User: What chemical problem does bacterial large ribosomal subunit protein uL24 pose for a nanobody?

Model: The site mixes charge with small greasy patches. Lysines and arginines lie among leucines and valines on short strands, and the neighbouring loops expose backbone groups. A binder has to cover the hydrophobic parts while leaving the polar groups with water or hydrogen-bond partners.

User: The target sequence is: MLKTVKAKRAVEKPHIKKDDTVVILTGDDAGKKGRVLQVNPAKGQAYVEGVNYTKRHQKPSKKIGKGGIIQKEGPVTLSRVGLLCTKCNKVTRATIVVQNGETSRICKLCNEPIGRK

The starting nanobody is: QVQLVESGGGSVQAGGSLRLSCAASGSTSSILILGWFRQAPGKEREGVAALLIDVPPGYYANSVKGRFTVSLDNAKNTVYLQMNSLKPEDTALYYCAAMPLDPSDISSGRLKFYWGQGTQVTVSA

Co-folded model of the target and the binder:
Amino acid sequence: MLKTVKAKRAVEKPHIKKDDTVVILTGDDAGKKGRVLQVNPAKGQAYVEGVNYTKRHQKPSKKIGKGGIIQKEGPVTLSRVGLLCTKCNKVTRATIVVQNGETSRICKLCNEPIGRK
Amino acid sequence: QVQLVESGGGSVQAGGSLRLSCAASGSTSSILILGWFRQAPGKEREGVAALLIDVPPGYYANSVKGRFTVSLDNAKNTVYLQMNSLKPEDTALYYCAAMPLDPSDISSGRLKFYWGQGTQVTVSA
């Protein structure tokens, strides 16, 4: 019976956004703190500054010029990160609230809005 | 200013269970995150499980998900790691770790950790 593998992924409204500060909670990078560079909600992943460096072949381009091997952040599963609340400066989770078409994130520890938007 | 004392390690056959304990004392109100790390011979230390105090559920490394459970007894200031379905590759020195209230305190690109002295877990085939 094939009841495994797939099914998951797509997080409709992840509480982690670009420019958030997060802490990695498990694995080899546990304890690292960094700014979120990019979020991929469909895969449930984010790229966090200074975390999960991998070597990548950089293709030549007008902005980059000559390519080569560089180190760049690899993905981190969103289920392994904690959000740093800007109000209470604690690692937390957020509740998503939508009001008048506007999304707000509320810190579970201090009940204040997190970040702008 | 935080002291962490692990206990509960030992030897067990594959498929067995152990429960690790970590009693915290000292300035414990400054701690937001309690967790378990392990280091096997010849490997780097890895984060196995963590709790955000007052923010369930716990967090787990993929290698232990479904087999290990982290929990906290606030009344005893003690964090536990219940380890079920143990495998030989779980053999390691297990450390309790605590991370501070102020996440801006960084050492070597990581938050400052308070560490216990470790408790050995050995799983034989």

How should I read the positions and outcomes?

Model: Numbering runs sequentially along each chain, with no antibody scheme, and mutations are always in the binder. Every structure and outcome here is a computational prediction, not an assay result. Each mutant is built on the best design so far and compared with it.

User: Is P57E, in CDR2, predicted to hurt binding?

Model: Yes, badly. Binder Pro57 rests against target Arg93 and hydrogen-bonds to it through the backbone. Glutamate might seem a natural partner for arginine, but the mutant has no reliable binding pose. The proline ring probably holds the loop in a shape that presents its backbone to Arg93.

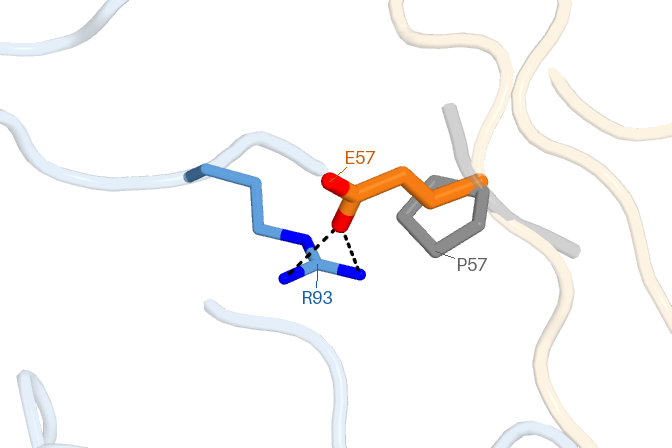
P57E beside target Arg93, with the old side chain gray, the new one orange and target residues blue. Only one of the repeated predictions is pictured each time, with dashes for its possible hydrogen bonds; a bond that most other predictions lack is treated as absent in the text.

User: What verdict would you give L111T, in CDR3?

Model: Unfavourable; predicted binding goes down. Binder Leu111 lies against target Val23 and Lys33 and makes a backbone hydrogen bond with target Gly31. With threonine, the complex cannot be placed with confidence. A shorter, more polar side chain presumably covers the valine and the lysine's hydrocarbon stem less well.

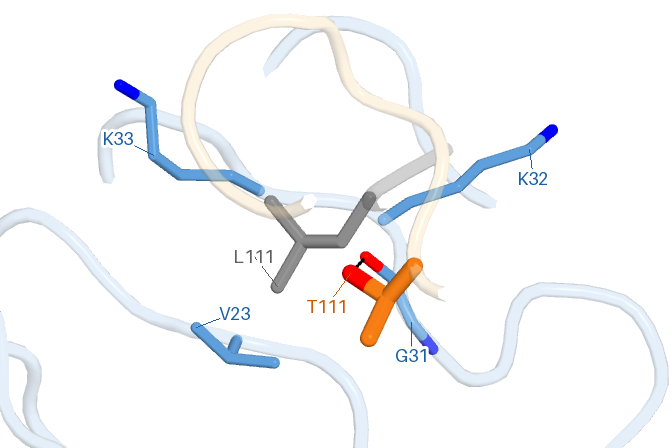
L111T with target Val23, Gly31, Lys32 and Lys33.

User: Is R110E expected to keep, gain or lose binding?

Model: It is likely to lose binding. Binder Arg110 sits near the like charge of target Lys32, but it also hydrogen-bonds to the backbone of target Asp28 and Ala30 and touches Gly31 and Lys32. The glutamate mutant has no dependable pose. Its carboxylate cannot donate those hydrogen bonds, which may matter more than relieving the repulsion.

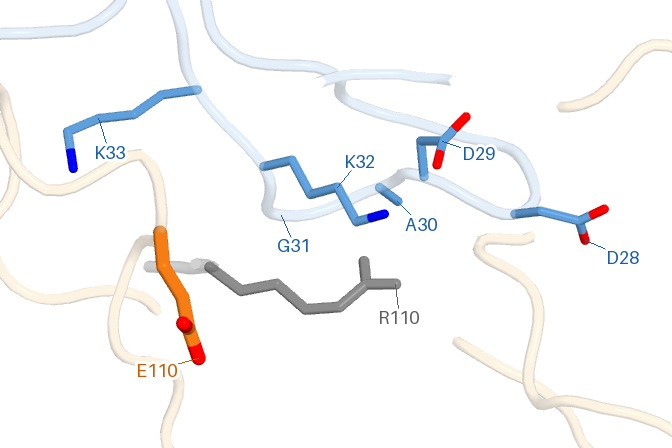
R110E with the target stretch from Asp28 to Lys33.

User: True or false: combining V55T, P57F, P103H and F113Y weakens predicted binding.

Model: True, and greatly. Binder Val55 and Pro57 meet target Arg93, with Val55 also touching target Leu109. In CDR3, Pro103 contacts target Leu84 and Asn89, and Phe113 covers target Gly31. No convincing pose remains. Removing prolines and adding polar groups could both contribute, but no single mutation can be blamed.

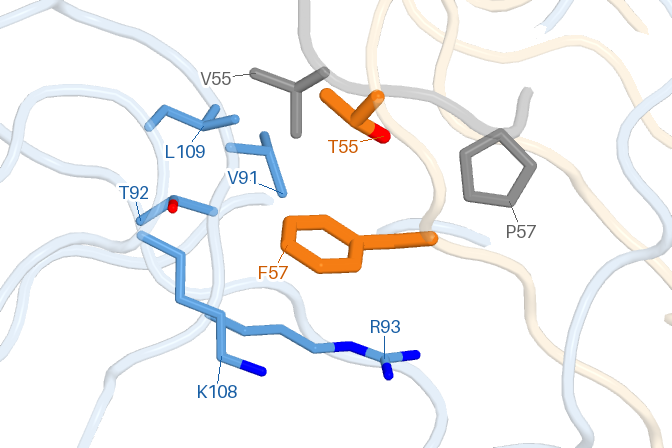
V55T and P57F near target Thr92, Arg93 and Leu109.

User: Do P56G, Y59R, G109E and R110T together hurt binding in the prediction?

Model: Yes, severely, and the pose becomes uncertain. Binder Pro56 and Tyr59 hydrogen-bond to target Arg93, and the tyrosine also lies against target Leu25, Ser79 and Arg80. Arginine there would bring positive charge to an already positive patch. Binder Gly109 only grazes the target, while Arg110 holds the backbone of its Asp28 loop. The individual effects cannot be separated.

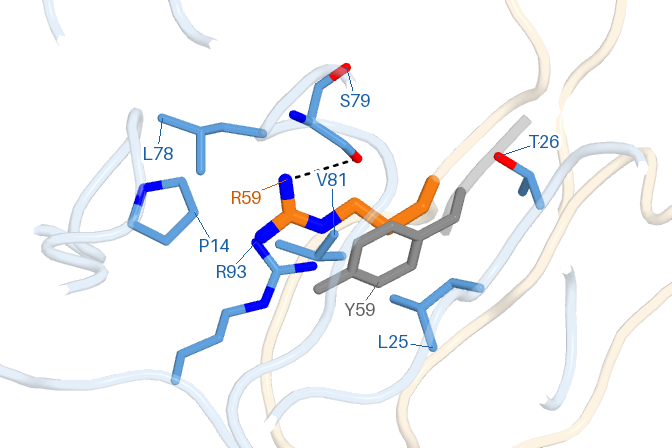
Y59R near target Leu25, Ser79 and Arg93.

User: What is the verdict on S108P, in CDR3?

Model: Favourable; predicted binding goes up, and this becomes the best design so far. Binder Ser108 has no consistent contact, whereas proline settles against target Glu49. Binder Asp105 gains a backbone hydrogen bond to target Lys33, and binder Ile33 reaches target Val23. In exchange, binder Leu101, Ile106 and Arg110 lose their packing on target Lys90, Lys33 and Gly31, respectively. Proline may steady the loop in a better-fitting shape.

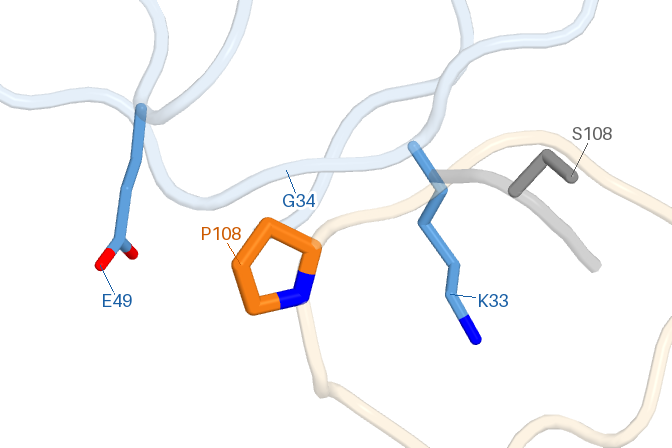
S108P near target Lys33, Gly34 and Glu49, with the old binder laid onto the new pose.

User: With Pro108 carried forward, should V55T alone keep, gain or lose binding?

Model: It is predicted to lose binding. Binder Val55 nestles against target Thr92, Arg93 and Leu109, while threonine only brushes the last two. Binder Ile33 also slips off target Val23. Threonine has nearly valine's shape, with a hydroxyl replacing a methyl, so this spot seems to prefer a nonpolar surface.

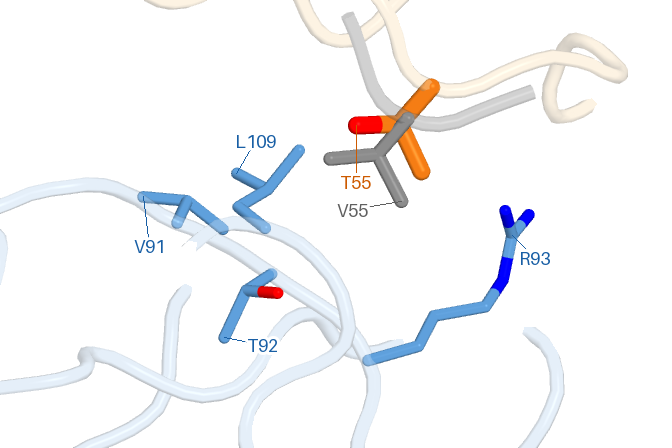
V55T with target Thr92, Arg93 and Leu109.

User: True or false: a mutant with L52M, P103S, I106E and P108Y should bind less tightly than the best design so far.

Model: True; it is predicted to bind far less tightly, with no trustworthy pose. Binder Leu52 sits against target Leu25, Val91 and Thr92. Binder Pro103 and Pro108 touch target Asn89 and Glu49, respectively, and Ile106 makes only glancing contact. A looser CDR3 or a poorer fit for methionine could be responsible.

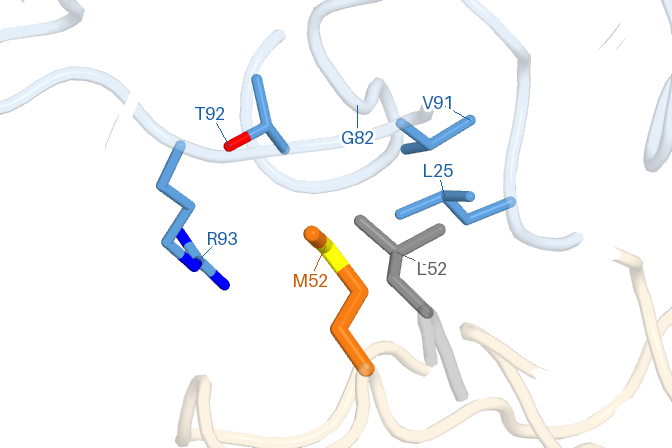
L52M with target Leu25, Val91 and Thr92.

User: Would A50F, in CDR2, be expected to hurt binding?

Model: Yes, sharply. Binder Ala50 touches target Leu25, and with phenylalanine no clear pose emerges. Although both side chains are hydrophobic, the methyl group probably fills the available space, leaving no room for a ring.

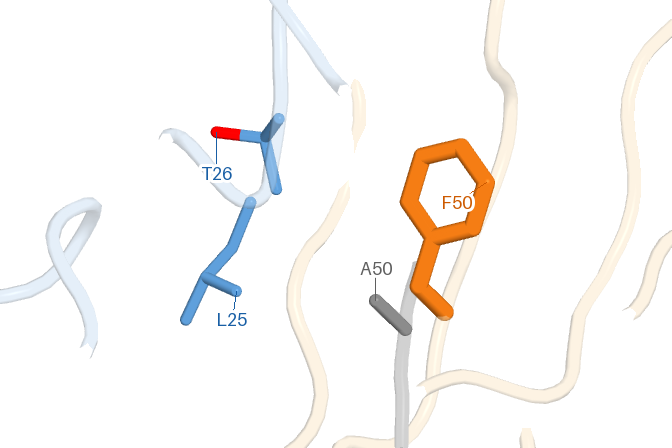
A50F beside target Leu25 and Thr26.

User: How would you judge P103L?

Model: Neutral; predicted binding is flat, and the mutation is not carried forward. Binder Pro103 touches target Asn89, whereas leucine leans on target Leu84. Binder Ile33 loses its contact with target Val23. This looks like an even trade, and it suggests that proline is not essential here.

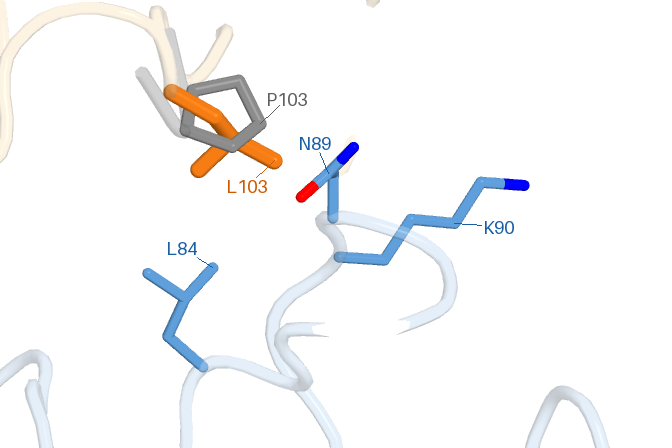
P103L near target Leu84, Asn89 and Lys90.

User: Are P57S, Y59F, G109H and F113G together likely to keep, gain or lose binding?

Model: They are predicted to lose much of it, leaving the pose unresolved. Binder Pro57 and Tyr59 both hydrogen-bond to target Arg93, and phenylalanine lacks the tyrosine's hydroxyl. Binder Gly109 now pairs its backbone with that of target Lys33, while glycine at 113 removes the ring covering target Gly31. Any of these changes could contribute.

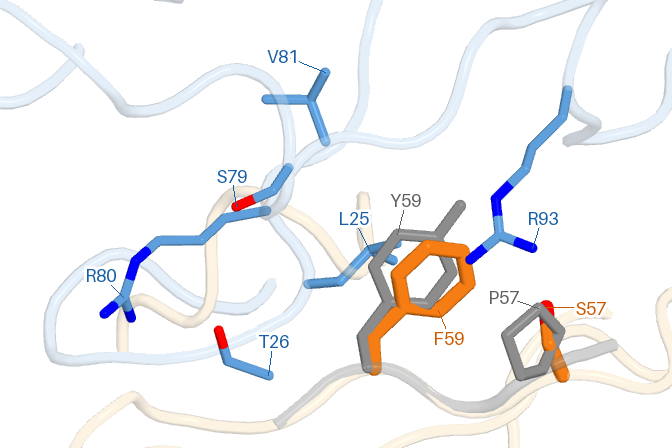
Y59F and P57S near target Leu25, Arg80 and Arg93, with the mutant laid onto the earlier design's pose.

User: True or false: G58S, Y59N, G109N and R110Q together lower predicted binding.

Model: True, by a wide margin, and no firm pose is found. Binder Gly58 only skims target Arg93, and Gly109 bonds to target Lys33 through its backbone. Asparagine cannot match the broad ring of binder Tyr59, and glutamine may not reach the target Ala30 backbone as Arg110 does. Those are plausible causes, though neither is isolated.

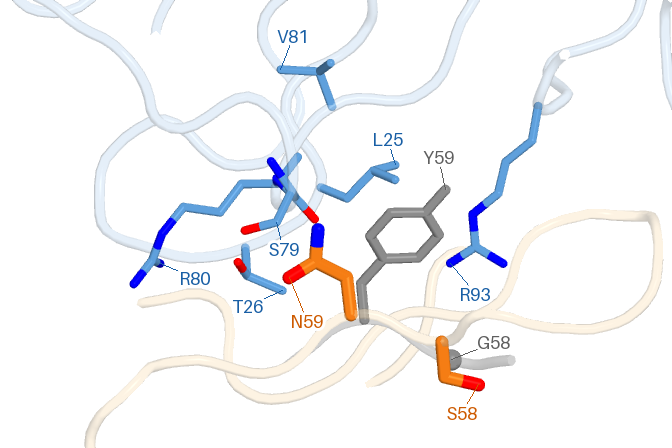
Y59N and G58S near target Leu25, Ser79 and Arg93, with the mutant laid onto the earlier design's pose.

User: Does L32N, in CDR1, hurt predicted binding?

Model: No, it helps, and it joins Pro108 in the best design so far. Binder Leu32 simply rests on target Lys90. Asparagine keeps that contact, adds one with target Val91 and hydrogen-bonds to the valine's backbone. Its amide appears to satisfy an exposed strand edge, which leucine's side chain cannot do.

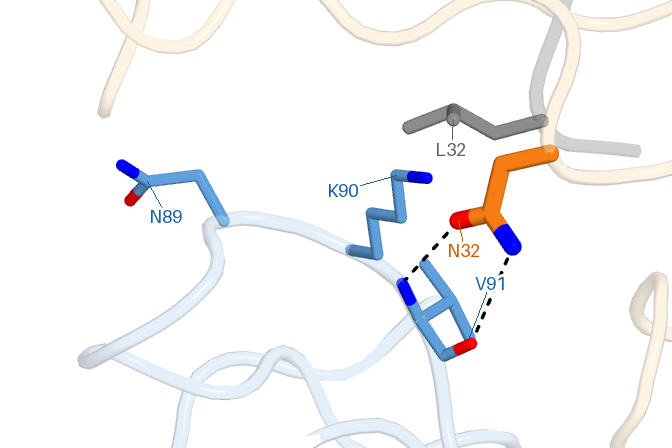
L32N with target Asn89, Lys90 and Val91.

User: What verdict goes to N32T, A50D, V55L and R110K in combination?

Model: Strongly unfavourable; predicted binding falls and no credible pose survives. The mutant replaces binder Asn32 and Arg110, which bond to the target backbone at Val91 and Ala30, respectively. It also enlarges binder Val55 beside target Arg93 and Leu109, and puts a charge where Ala50 meets target Leu25. Burying aspartate could be costly, but its share is unknown.

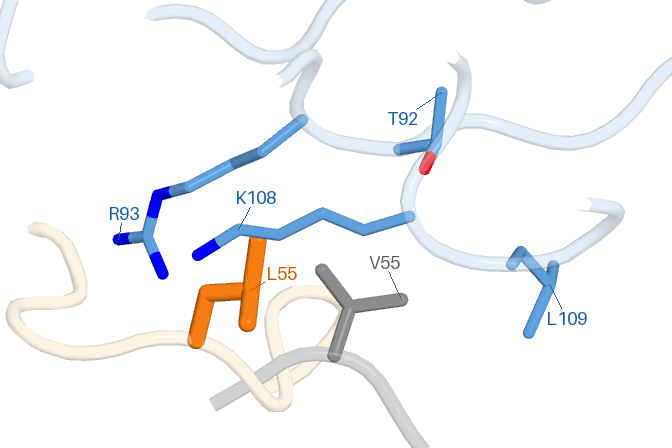
V55L near target Thr92, Arg93, Lys108 and Leu109, with the mutant laid onto the earlier design's pose.

User: Is L52F expected to keep, gain or lose binding?

Model: It is expected to lose binding heavily. Binder Leu52 fits against target Leu25, Val91 and Thr92, and the phenylalanine mutant has no well-defined pose. As at binder position 50, shape seems to matter beyond greasiness, and a rigid ring may be too bulky.

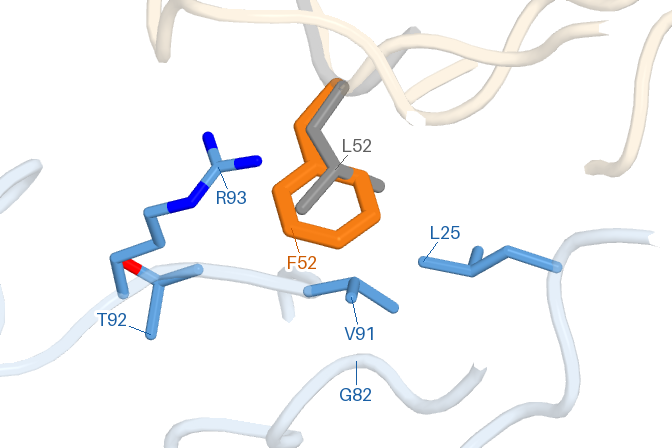
L52F with target Leu25, Val91 and Thr92.

User: True or false: the mutant with L101V, D105S, S107P and G109T is predicted to bind less tightly.

Model: False; it is predicted to bind more tightly, and all four mutations are kept. Binder Ser105 retains aspartate's backbone hydrogen bond to target Lys33 and adds another through its side chain. Pro107 packs against target Lys33 and Gly34, where serine hardly made contact. Thr109 keeps glycine's backbone pairing with that lysine and adds packing, and binder Asp102 gains a backbone bond to it too. Val101 only grazes target Leu84, which leucine touched more fully. A closer grip on Lys33 may explain the gain, but no mutation earns the credit alone.

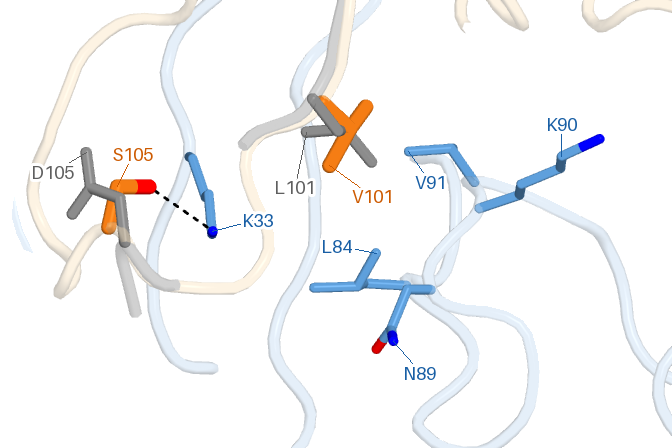
L101V and D105S near target Lys33, Leu84 and Val91.

User: Which design is best overall?

Model: The one carrying L32N, L101V, D105S, S107P, S108P and G109T. It has a confidently modelled interface and is predicted to bind far better than the start.

Its sequence is: QVQLVESGGGSVQAGGSLRLSCAASGSTSSINILGWFRQAPGKEREGVAALLIDVPPGYYANSVKGRFTVSLDNAKNTVYLQMNSLKPEDTALYYCAAMPVDPSSIPPTRLKFYWGQGTQVTVSA

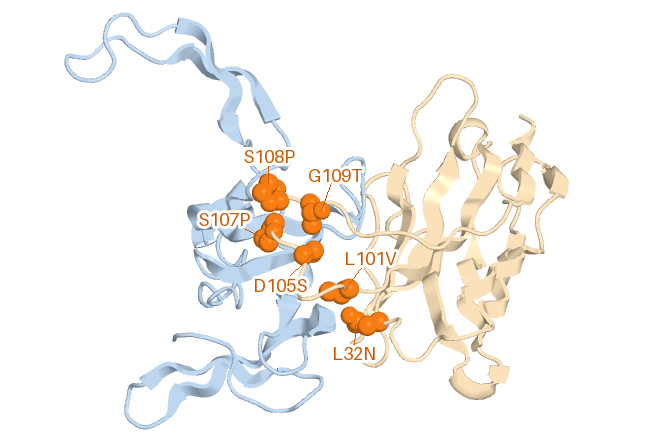
The final complex, with the target pale blue, the binder pale orange and side chains that differ from the start as orange spheres.

User: What does this target want from a binder?

Model: The predictions favour a close, nonpolar fit around target Leu25, Val91 and Leu109, from small Ala50, branched Leu52 and Val55 on the binder. Target Arg93 is held by binder Pro56, Pro57 and Tyr59, although only Pro57 among them is tested alone.

They also favour hydrogen bonds to exposed target backbone: binder Asn32 to Val91, Arg110 to Ala30, and Leu111 to Gly31, with that leucine's side chain covering target Val23. Around target Lys33 and Glu49, they prefer a CDR3 with Pro108 and, as a group, Val101, Ser105, Pro107 and Thr109. Binder position 103 accepts proline or leucine.

They argue against aromatic rings at binder positions 50 and 52, threonine at 55 or 111, and glutamate at 57 or 110, however attractive the target's nearby positive charges make an acid look.